# Designing an antibody Fv against a DnaA N-terminal domain-containing protein

The target is a DnaA N-terminal domain-containing protein from Clostridiaceae.

Target sequence: MNAQLKEMWEKTLNILKGELSEVSFNTWIKSAEPMAMDDKTVRFGVPNDFTREILESRYKDLIMNGIKLITSKKYNIEFYILSDDQAEEEVVKESIEINKRGSVIPNDE

Starting Fv, with heavy (HC) and light (LC) chains each numbered sequentially: VH: EVQLVESGGGLVQPGGSLRLSCAASEFTSRPYIMSWVRQAPGKGLEWVSVIFLSGKTLYADSVKGRFTISRDNSKNTLYLQMNSLRAEDTGVYYCARVESISKEYWGQGTLVTVSS VL: DIQMTQSPSSLSASVGDRVTITCQASQDVIMVLNWYQQKPGKAPKLLIFDIDQLQTGVPSRFSASGSGTDFTFTISSLQPEDIATYYCHQGSSNSSTFGQGTRLEIK

Computed backbone of the complex, before any changes:
């Protein structure tokens, strides 16, 4: 968002690149876009709910520790979906085909 | 270090029901991605079900409609309700929890035997 | 659903040998690919996650690679303690599947 946030995140990315394989870094860490930062929290946009689940479950502590190394402060990390994939799917279903609505419910069909 | 302990396994007749529990040794209220994985005697691992941070669930086709995964975050416990059990459901049932990049925990398993 | 086919189903090798196990997915929609080790009577142990990321505490002789539908797991110099069955596992937003496993024995 602002120049200070972008600079902090770029320095953090350089640290995290050294901690992870290129595949893991490009797949997960690079998917997080820094959106906002206050005195307690850094907020990231992510592309979808599955990516949010993986970042929260596996990578949140790594990101938090990387930011702590750069800023000397411990921040809470929050992830938000950049677009509401439920709202996006609902709009598409309402304007196209109803069977796509049925397929957004979790099942392997 | 967290330990996961499964319980609720045992001998049951076909068509019967069991409820498995997976308790964590450390108490925390935050959610985790958690799974049930089973292994028939002498066979490979078979994923059974997962519950995501959001509470969304997925099931293997072989158990869909018969098994229900759930969790109680206040008790740090994962459950698997198994209904309409069949002989092919026999096996050791493991729970697993993803905590971080460096931490994934598995229980020691609980044996379920479905036999007449 | 996505099927995961491991090759070989079993293999026997000498200490010091390079061992290679492959896993092939039926579809190119995998988001997460992990490798597990299981010793007799024990729970599985995660060795490698997210295709090629080595889990903390796992020896550097273990490695993996792959993309799309083709994935490879390698032990660069087999040790006696590596006797186990190895599994690949895929995860996506709507699917989770283990390969059938590869039993590894020392000659």
């Amino acid at each position: 968002m602002n120049a200070q946030l972008k600079e902090m995140w770029e320095k953090t990315l350089n640290i995290l690149k050294g901690e992870l394989s290129e595949v893991s870094f490009n797949t997960w860490i690079k998917s997080a876009e820094p959106m906002a930062m206050d005195d307690k929290t850094v907020r990231f946009g992510v592309p979808n709910d599955f990516t949010r689940e993986i970042l929260e479950s596996r990578y949140k502590d790594l990101i938090m520790n990387g930011i702590k190394l750069i800023t000397s402060k411990k921040y809470n990390i929050e992830f938000y979906i950049l677009s509401d994939d439920q709202a996006e799917e609902e709009v598409v279903k309402e304007s196209i085909e109803i069977n796509k609505r049925g397929s957004v419910i979790p099942n392997d069909e | 270090e967290v330990q996961l302990v499964e319980s609720g396994g045992g001998l049951v007749q076909p068509g019967g029901s069991l409820r498995l529990s997976c308790a964590a040794s450390e108490f925390t209220s935050r959610p985790y991605i958690m799974s049930w994985v089973r292994q028939a005697p002498g066979k490979g691992l078979e994923w059974v079900s997962v519950i995501f941070l959001s509470g969304k669930t997925l099931y293997a086709d072989s158990v869909k409609g018969r098994f229900t995964i759930s969790r109680d975050n206040s008790k740090n416990t994962l459950y698997l309700q198994m209904n309409s059990l069949r002989a092919e459901d026999t096996g050791v049932y493991y729970c697993a929890r993803v905590e971080s990049i460096s931490k994934e925990y598995w229980g020691q398993g609980t044996l379920v035997t479905v036999s007449s | 659903d996505i099927q995961m086919t491991q090759s070989p189903s079993s293999l026997s090798a000498s200490v010091g040998d390079r061992v290679t196990i492959t896993c092939q997915a039926s579809q190119d929609v995998i988001m997460v690919l992990n490798w597990y080790q299981q010793k007799p009577g024990k729970a599985p142990k995660l060795l490698i996650f997210d295709i090629d990321q080595l889990q903390t505490g796992v020896p550097s002789r273990f490695s993996a690679s792959g993309s799309g539908t083709d994935f490879t797991f390698t032990i660069s110099s087999l040790q006696p303690e590596d006797i186990a069955t190895y599994y690949c596992h895929q995860g996506s937003s709507n699917s989770s599947t283990f390969g059938q496993g590869t039993r590894l024995e020392i000659k």

Every structure and binding outcome here comes from computational prediction rather than measurement.

## Heavy-chain loops H2 and H3

Round 1. What does HC L53M + S54D + Y59Q do to the starting design?

Result: Predicted affinity decreases sharply. Originally, HC Leu53 lies against target Glu53 and Glu56, HC Ser54 hydrogen-bonds to Glu53, and HC Tyr59 makes no lasting contact. The variant cannot be placed reliably. Trading a hydrogen-bond donor for a negative charge beside a glutamate is a plausible cause, though this round cannot separate the mutations.

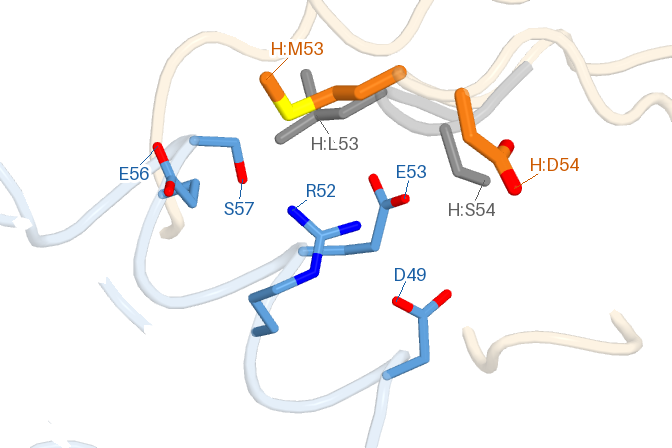
HC L53M + S54D overlaid on the earlier pose near target Glu53 and Glu56, with old side chains gray, new ones orange and target residues blue. These views use one predicted model apiece and draw its polar contacts as dashes; a bond that most other predictions lack is treated as absent in the text.

Round 2. Returning to the start, how does HC T57N + L58M + V98I fare?

Result: It ranks lower. Of the mutated residues, only HC Val98 consistently touches the target, at Ser57 and Arg58. Isoleucine might crowd that spot, but the new pose is uncertain and the other mutations may contribute.

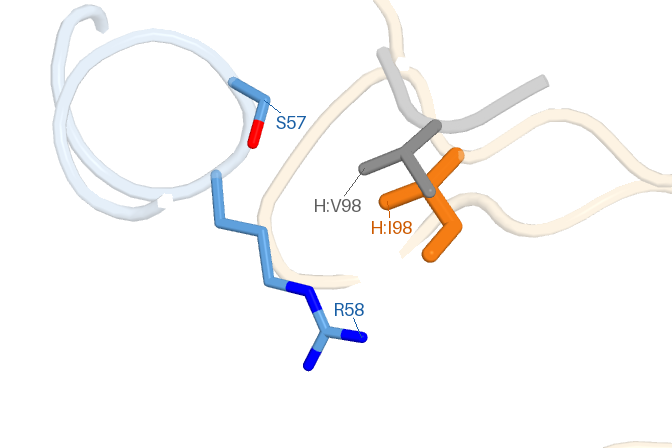
HC V98I beside target Ser57 and Arg58.

## Light-chain loops L2 and L3

Round 3. What happens when LC S92F adds an aromatic ring?

Result: The mutation is predicted to impair binding. LC Ser92 only grazes target Phe50. Two rings can stack favorably, but no dependable complex emerges here, so the serine may matter more to its own loop than that slight contact suggests.

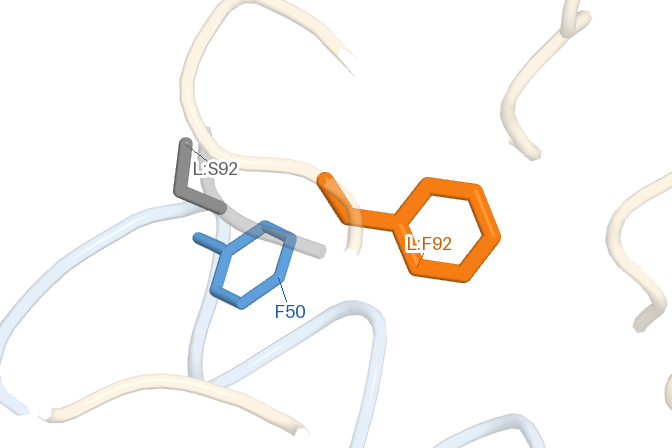
LC S92F near target Phe50, overlaid on the earlier pose.

Round 4. What about HC T57L + LC D50Q + LC D52H?

Result: This variant ranks far lower. In the current lead, LC Asp50 hydrogen-bonds to target Trp28 and Tyr59, while LC Asp52 bonds to target Ser21 and touches Val23. HC Thr57 has no regular partner. Disturbing the aspartates' polar network is a likely explanation, although the variant's own contacts are unresolved.

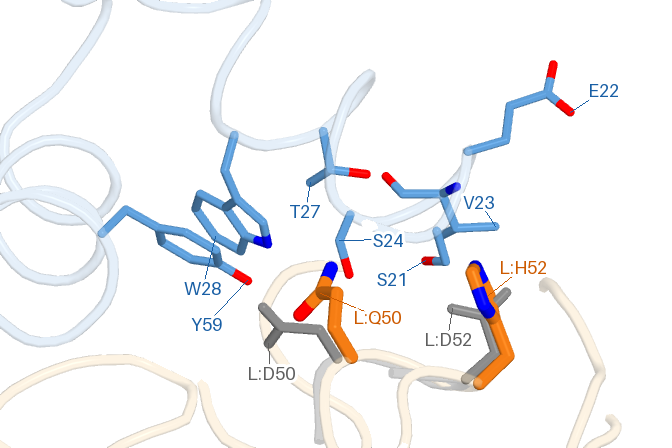
LC D50Q + D52H overlaid on the earlier pose, with target Ser21, Val23, Trp28 and Tyr59.

Round 5. How does removing a side chain with LC S93G play out?

Result: Predicted affinity decreases. LC Ser93 rests against target Phe50, and with glycine the binding geometry becomes uncertain. Lost contact surface or a more flexible loop could be responsible.

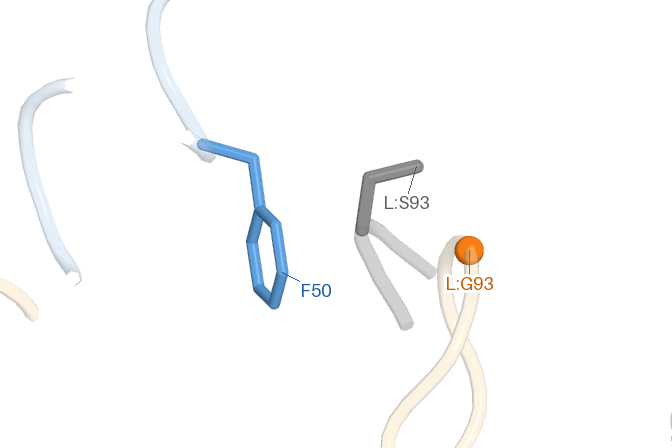
LC S93G and target Phe50, shown in the earlier pose.

Round 6. What is the effect of LC S92A?

Result: It ranks lower than the current lead. The variant has no trustworthy pose to show what becomes of the slight contact with target Phe50. Since both small and large nonpolar replacements lose ground, the hydroxyl of LC Ser92 may be what counts.

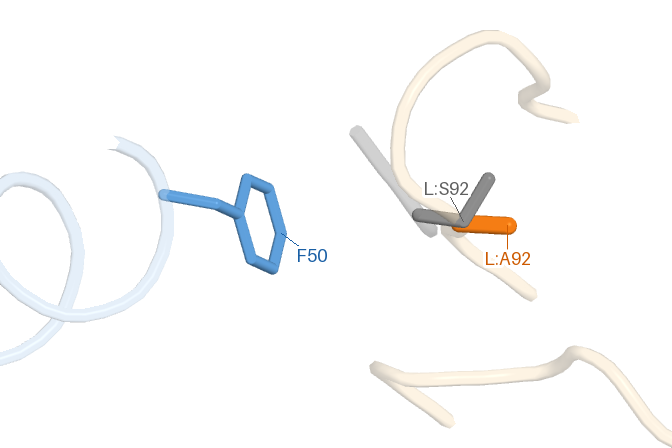
LC S92A superimposed on the earlier pose beside target Phe50.

## Around target Glu53, Ser57 and Arg58

Round 7. How does HC I33L + HC S54N + LC S93F compare?

Result: It is predicted to impair binding severely. All three original residues contact the target: HC Ile33 at Glu53 and Ser57, HC Ser54 at Glu53, and LC Ser93 at Phe50. The new shapes may fit poorly, but the complex is unresolved and no single mutation can be blamed.

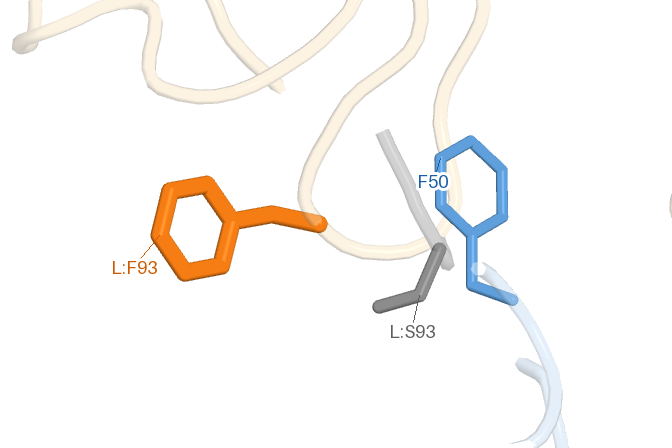
LC S93F overlaid on the earlier pose next to target Phe50.

Round 8. What does HC S100L change?

Result: Predicted affinity decreases steeply. HC Ser100 uses its backbone to hydrogen-bond with target Ser57 and Arg58. Leucine has the same backbone groups, yet gives no reliable pose. Its bulk may keep the loop from approaching closely enough to use them.

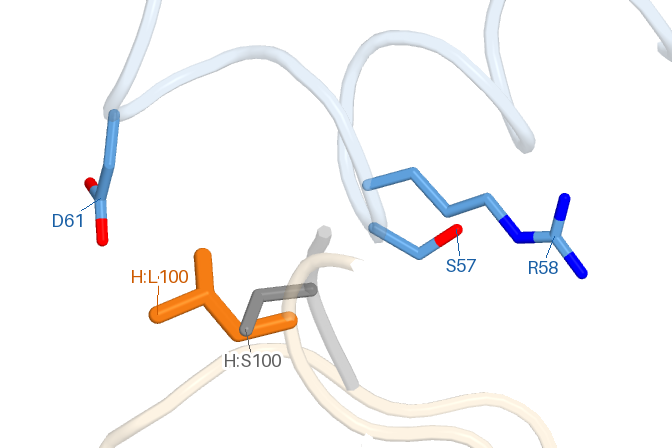
HC S100L with target Ser57, Arg58 and Asp61.

Round 9. What follows from HC S54E alone?

Result: The design ranks far lower. Glutamate cannot replace serine as a side-chain hydrogen-bond donor to target Glu53, and the variant's placement is uncertain. Every variant replacing HC Ser54 has fallen far behind, suggesting that a small hydroxyl suits this site, with charge repulsion an added penalty for acids.

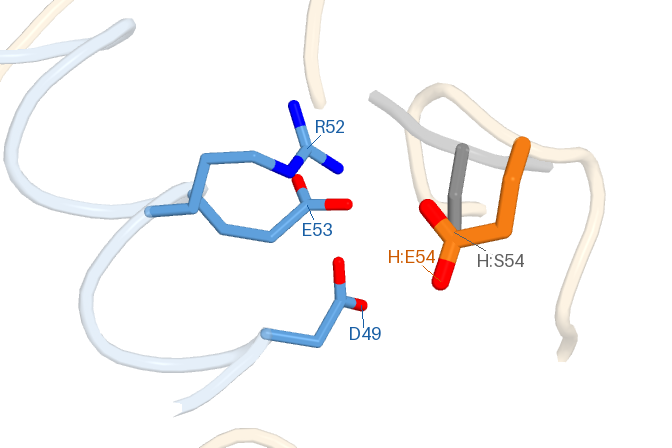
HC S54E overlaid on the earlier pose near target Asp49, Arg52 and Glu53.

Round 10. Does trimming one carbon with HC I33V matter?

Result: It is predicted to impair binding. HC Ile33 sits against target Glu53 and Ser57. Valine may be too short to fill that space, though its modelled pose is too doubtful to confirm this.

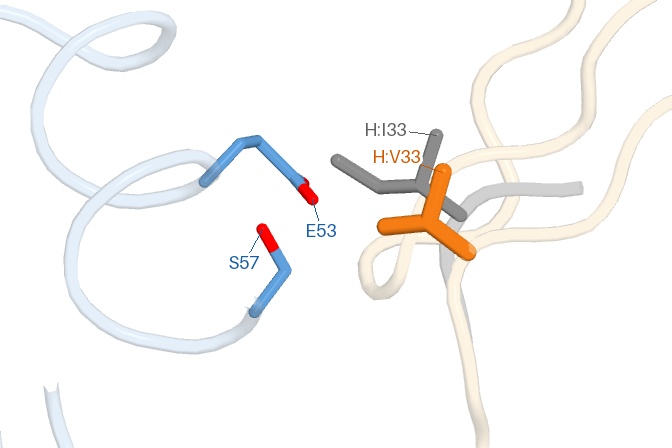
HC I33V beside target Glu53 and Ser57.

## Around target Leu20 and Tyr59

Round 11. How does the framework mutation LC F49N fare?

Result: Predicted affinity is essentially unchanged. LC Phe49 brushes target Arg58 and Tyr59, while asparagine brushes only Tyr59. The backbone bond between HC Ser100 and target Ser57 also disappears, apparently at little cost. The starting design remains the current lead.

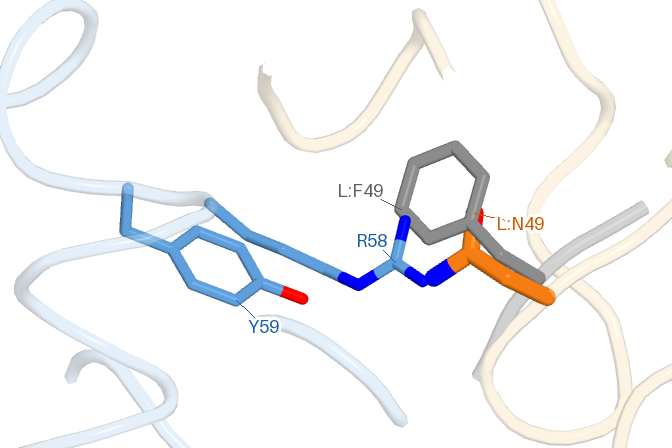
LC F49N near target Arg58 and Tyr59.

Round 12. What happens with HC L53I + HC I101Y + LC Q53E?

Result: Predicted affinity increases, and this becomes the current lead. HC Ile53 keeps leucine's contacts and adds target Ser57. HC Tyr101 retains the backbone pairing with target Arg58 and the contact with Tyr59, bonds further to Arg58, and reaches Leu20. LC Glu53 gives up target Leu20 but stays bonded to Ser21 and gains a hydrogen bond to Ser24.

Elsewhere, LC Val32 gains target Ile54, LC Met31 leaves target Phe50, and LC Asp50 loses target Trp28. A broad ring plausibly suits the hydrophobic patch, and a carboxylate the serine hydroxyls, but the gain belongs to the mutations as a set.

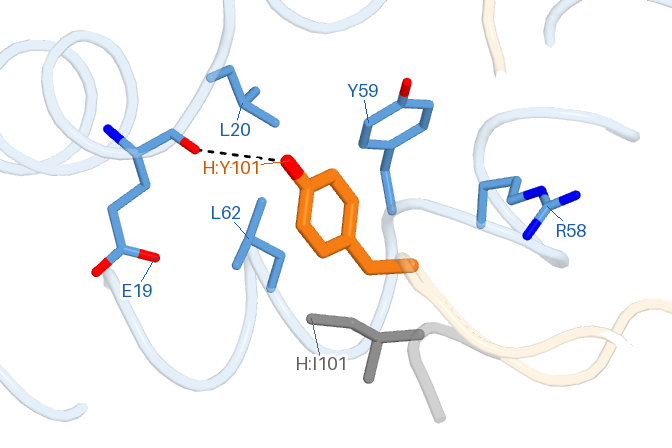
HC I101Y among target Leu20, Arg58, Tyr59 and Leu62.

## The Trp28 and Phe50 surface of the target, and loop H3

Round 13. What does LC I30E do to this lead?

Result: It ranks higher and is carried forward. LC Ile30 touched target Trp28, whereas Glu30 lies against target Phe50. Neighboring LC Met31 now meets target Thr27 and Trp28, while HC Tyr101 loses its added bond to target Arg58. The glutamate forms no salt bridge, so the benefit may come from how the loop repacks.

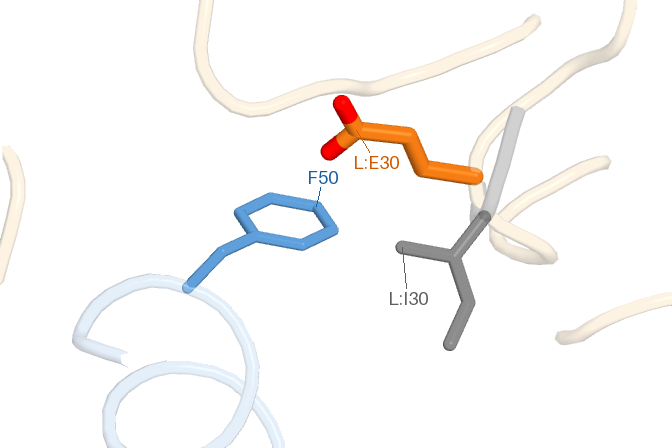
LC I30E beside target Phe50, with the old binder overlaid on the new pose.

Round 14. How does HC G55L + HC E104W + LC V32I perform?

Result: Predicted affinity decreases greatly, so the current lead stays. Tryptophan cannot preserve the salt bridge from HC Glu104 to target Arg58. LC Val32 already nestles among target Trp28, Phe50 and Ile54, where isoleucine might crowd. HC Gly55 has no stable contact but may help its loop turn. With the variant's pose unsettled, any of these could matter.

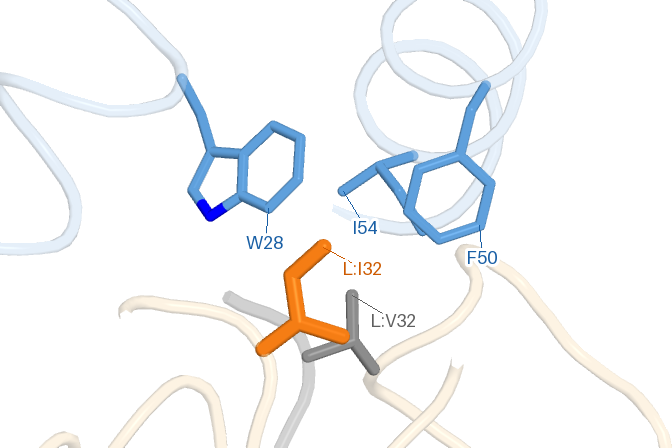
LC V32I overlaid on the earlier pose among target Trp28, Phe50 and Ile54.

Round 15. What comes of adding a charge with HC S102D?

Result: The design ranks about the same, and the mutation is not kept. Neither serine nor aspartate engages the target consistently here, which probably explains the indifference.

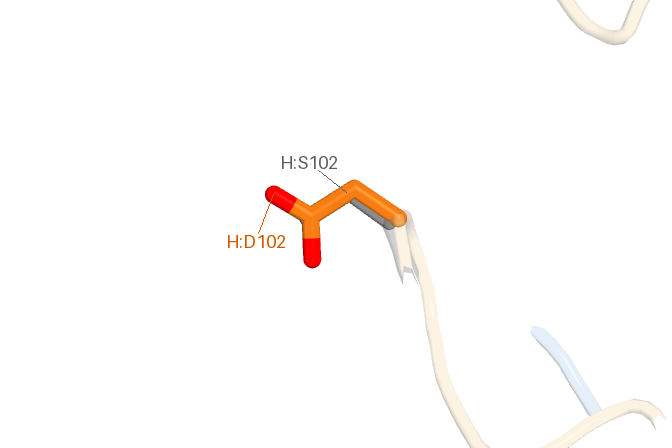
HC S102D, with no target residue near enough to draw.

Round 16. What happens when LC G91L adds a side chain?

Result: It is predicted to improve binding and joins the current lead. LC Gly91 hardly reaches target Phe50, while leucine settles against it. Covering more of that hydrophobic ring is the likely benefit.

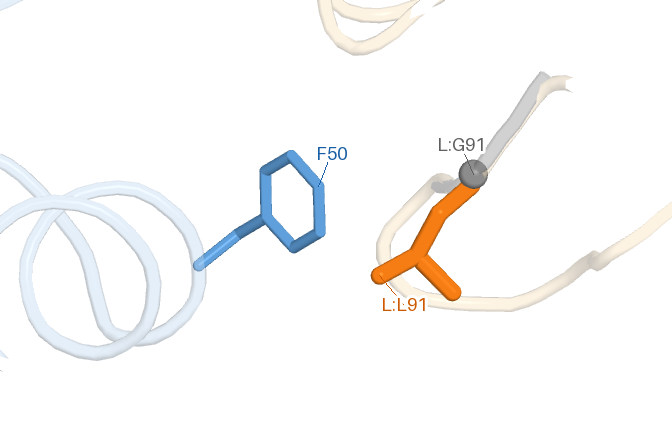
LC G91L beside target Phe50.

## The whole interface

The best design carries HC L53I + I101Y and LC I30E + Q53E + G91L. It ranks far higher than the start, and its interface is confidently modelled.

Final Fv: VH: EVQLVESGGGLVQPGGSLRLSCAASEFTSRPYIMSWVRQAPGKGLEWVSVIFISGKTLYADSVKGRFTISRDNSKNTLYLQMNSLRAEDTGVYYCARVESYSKEYWGQGTLVTVSS VL: DIQMTQSPSSLSASVGDRVTITCQASQDVEMVLNWYQQKPGKAPKLLIFDIDELQTGVPSRFSASGSGTDFTFTISSLQPEDIATYYCHQLSSNSSTFGQGTRLEIK

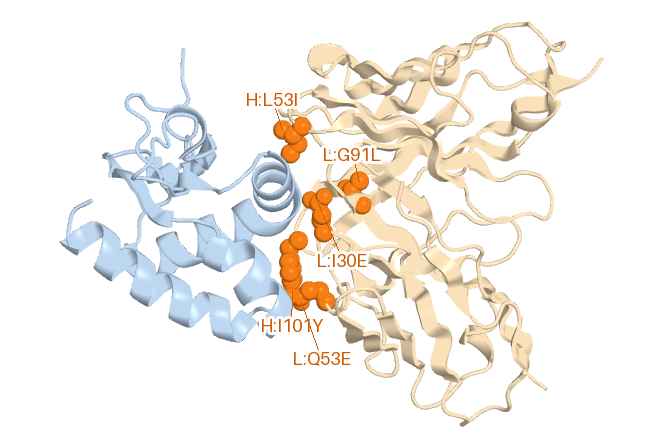
The final complex, with the target pale blue, the binder pale orange and side chains that differ from the start as orange spheres.

Along the target helix bearing Glu53 and Arg58, the predictions favor close fit and complementary polar groups. HC Ser54 donates a hydrogen bond to Glu53, while HC Glu104 and the backbones of HC Ser100 and Tyr101 hold Arg58. HC Ile33, Phe52, Ile53 and Val98 supply the surrounding nonpolar packing.

Around target Phe50 and Trp28, they favor hydrophobic cover from LC Leu91, Val32 and Met31, alongside LC Glu30 and serines at LC 92 and 93. Target Ser21 and Ser24 are met by hydrogen-bond acceptors, LC Asp52 and Glu53, and target Tyr59 by LC Asp50 and the aromatic HC Tyr101. Support for HC Ile53, HC Tyr101 and LC Glu53 comes only from their combination.

The predictions argue against an acid at HC 54, bulk at HC 100, a shorter side chain at HC 33, and replacing LC Ser92 or Ser93. Combined mutations also suggest caution about removing the acids at HC 104, LC 50 and LC 52. Placement matters as much as chemistry: near the same target ring, a hydrophobic side chain raises predicted affinity at LC 91 and lowers it at LC 92.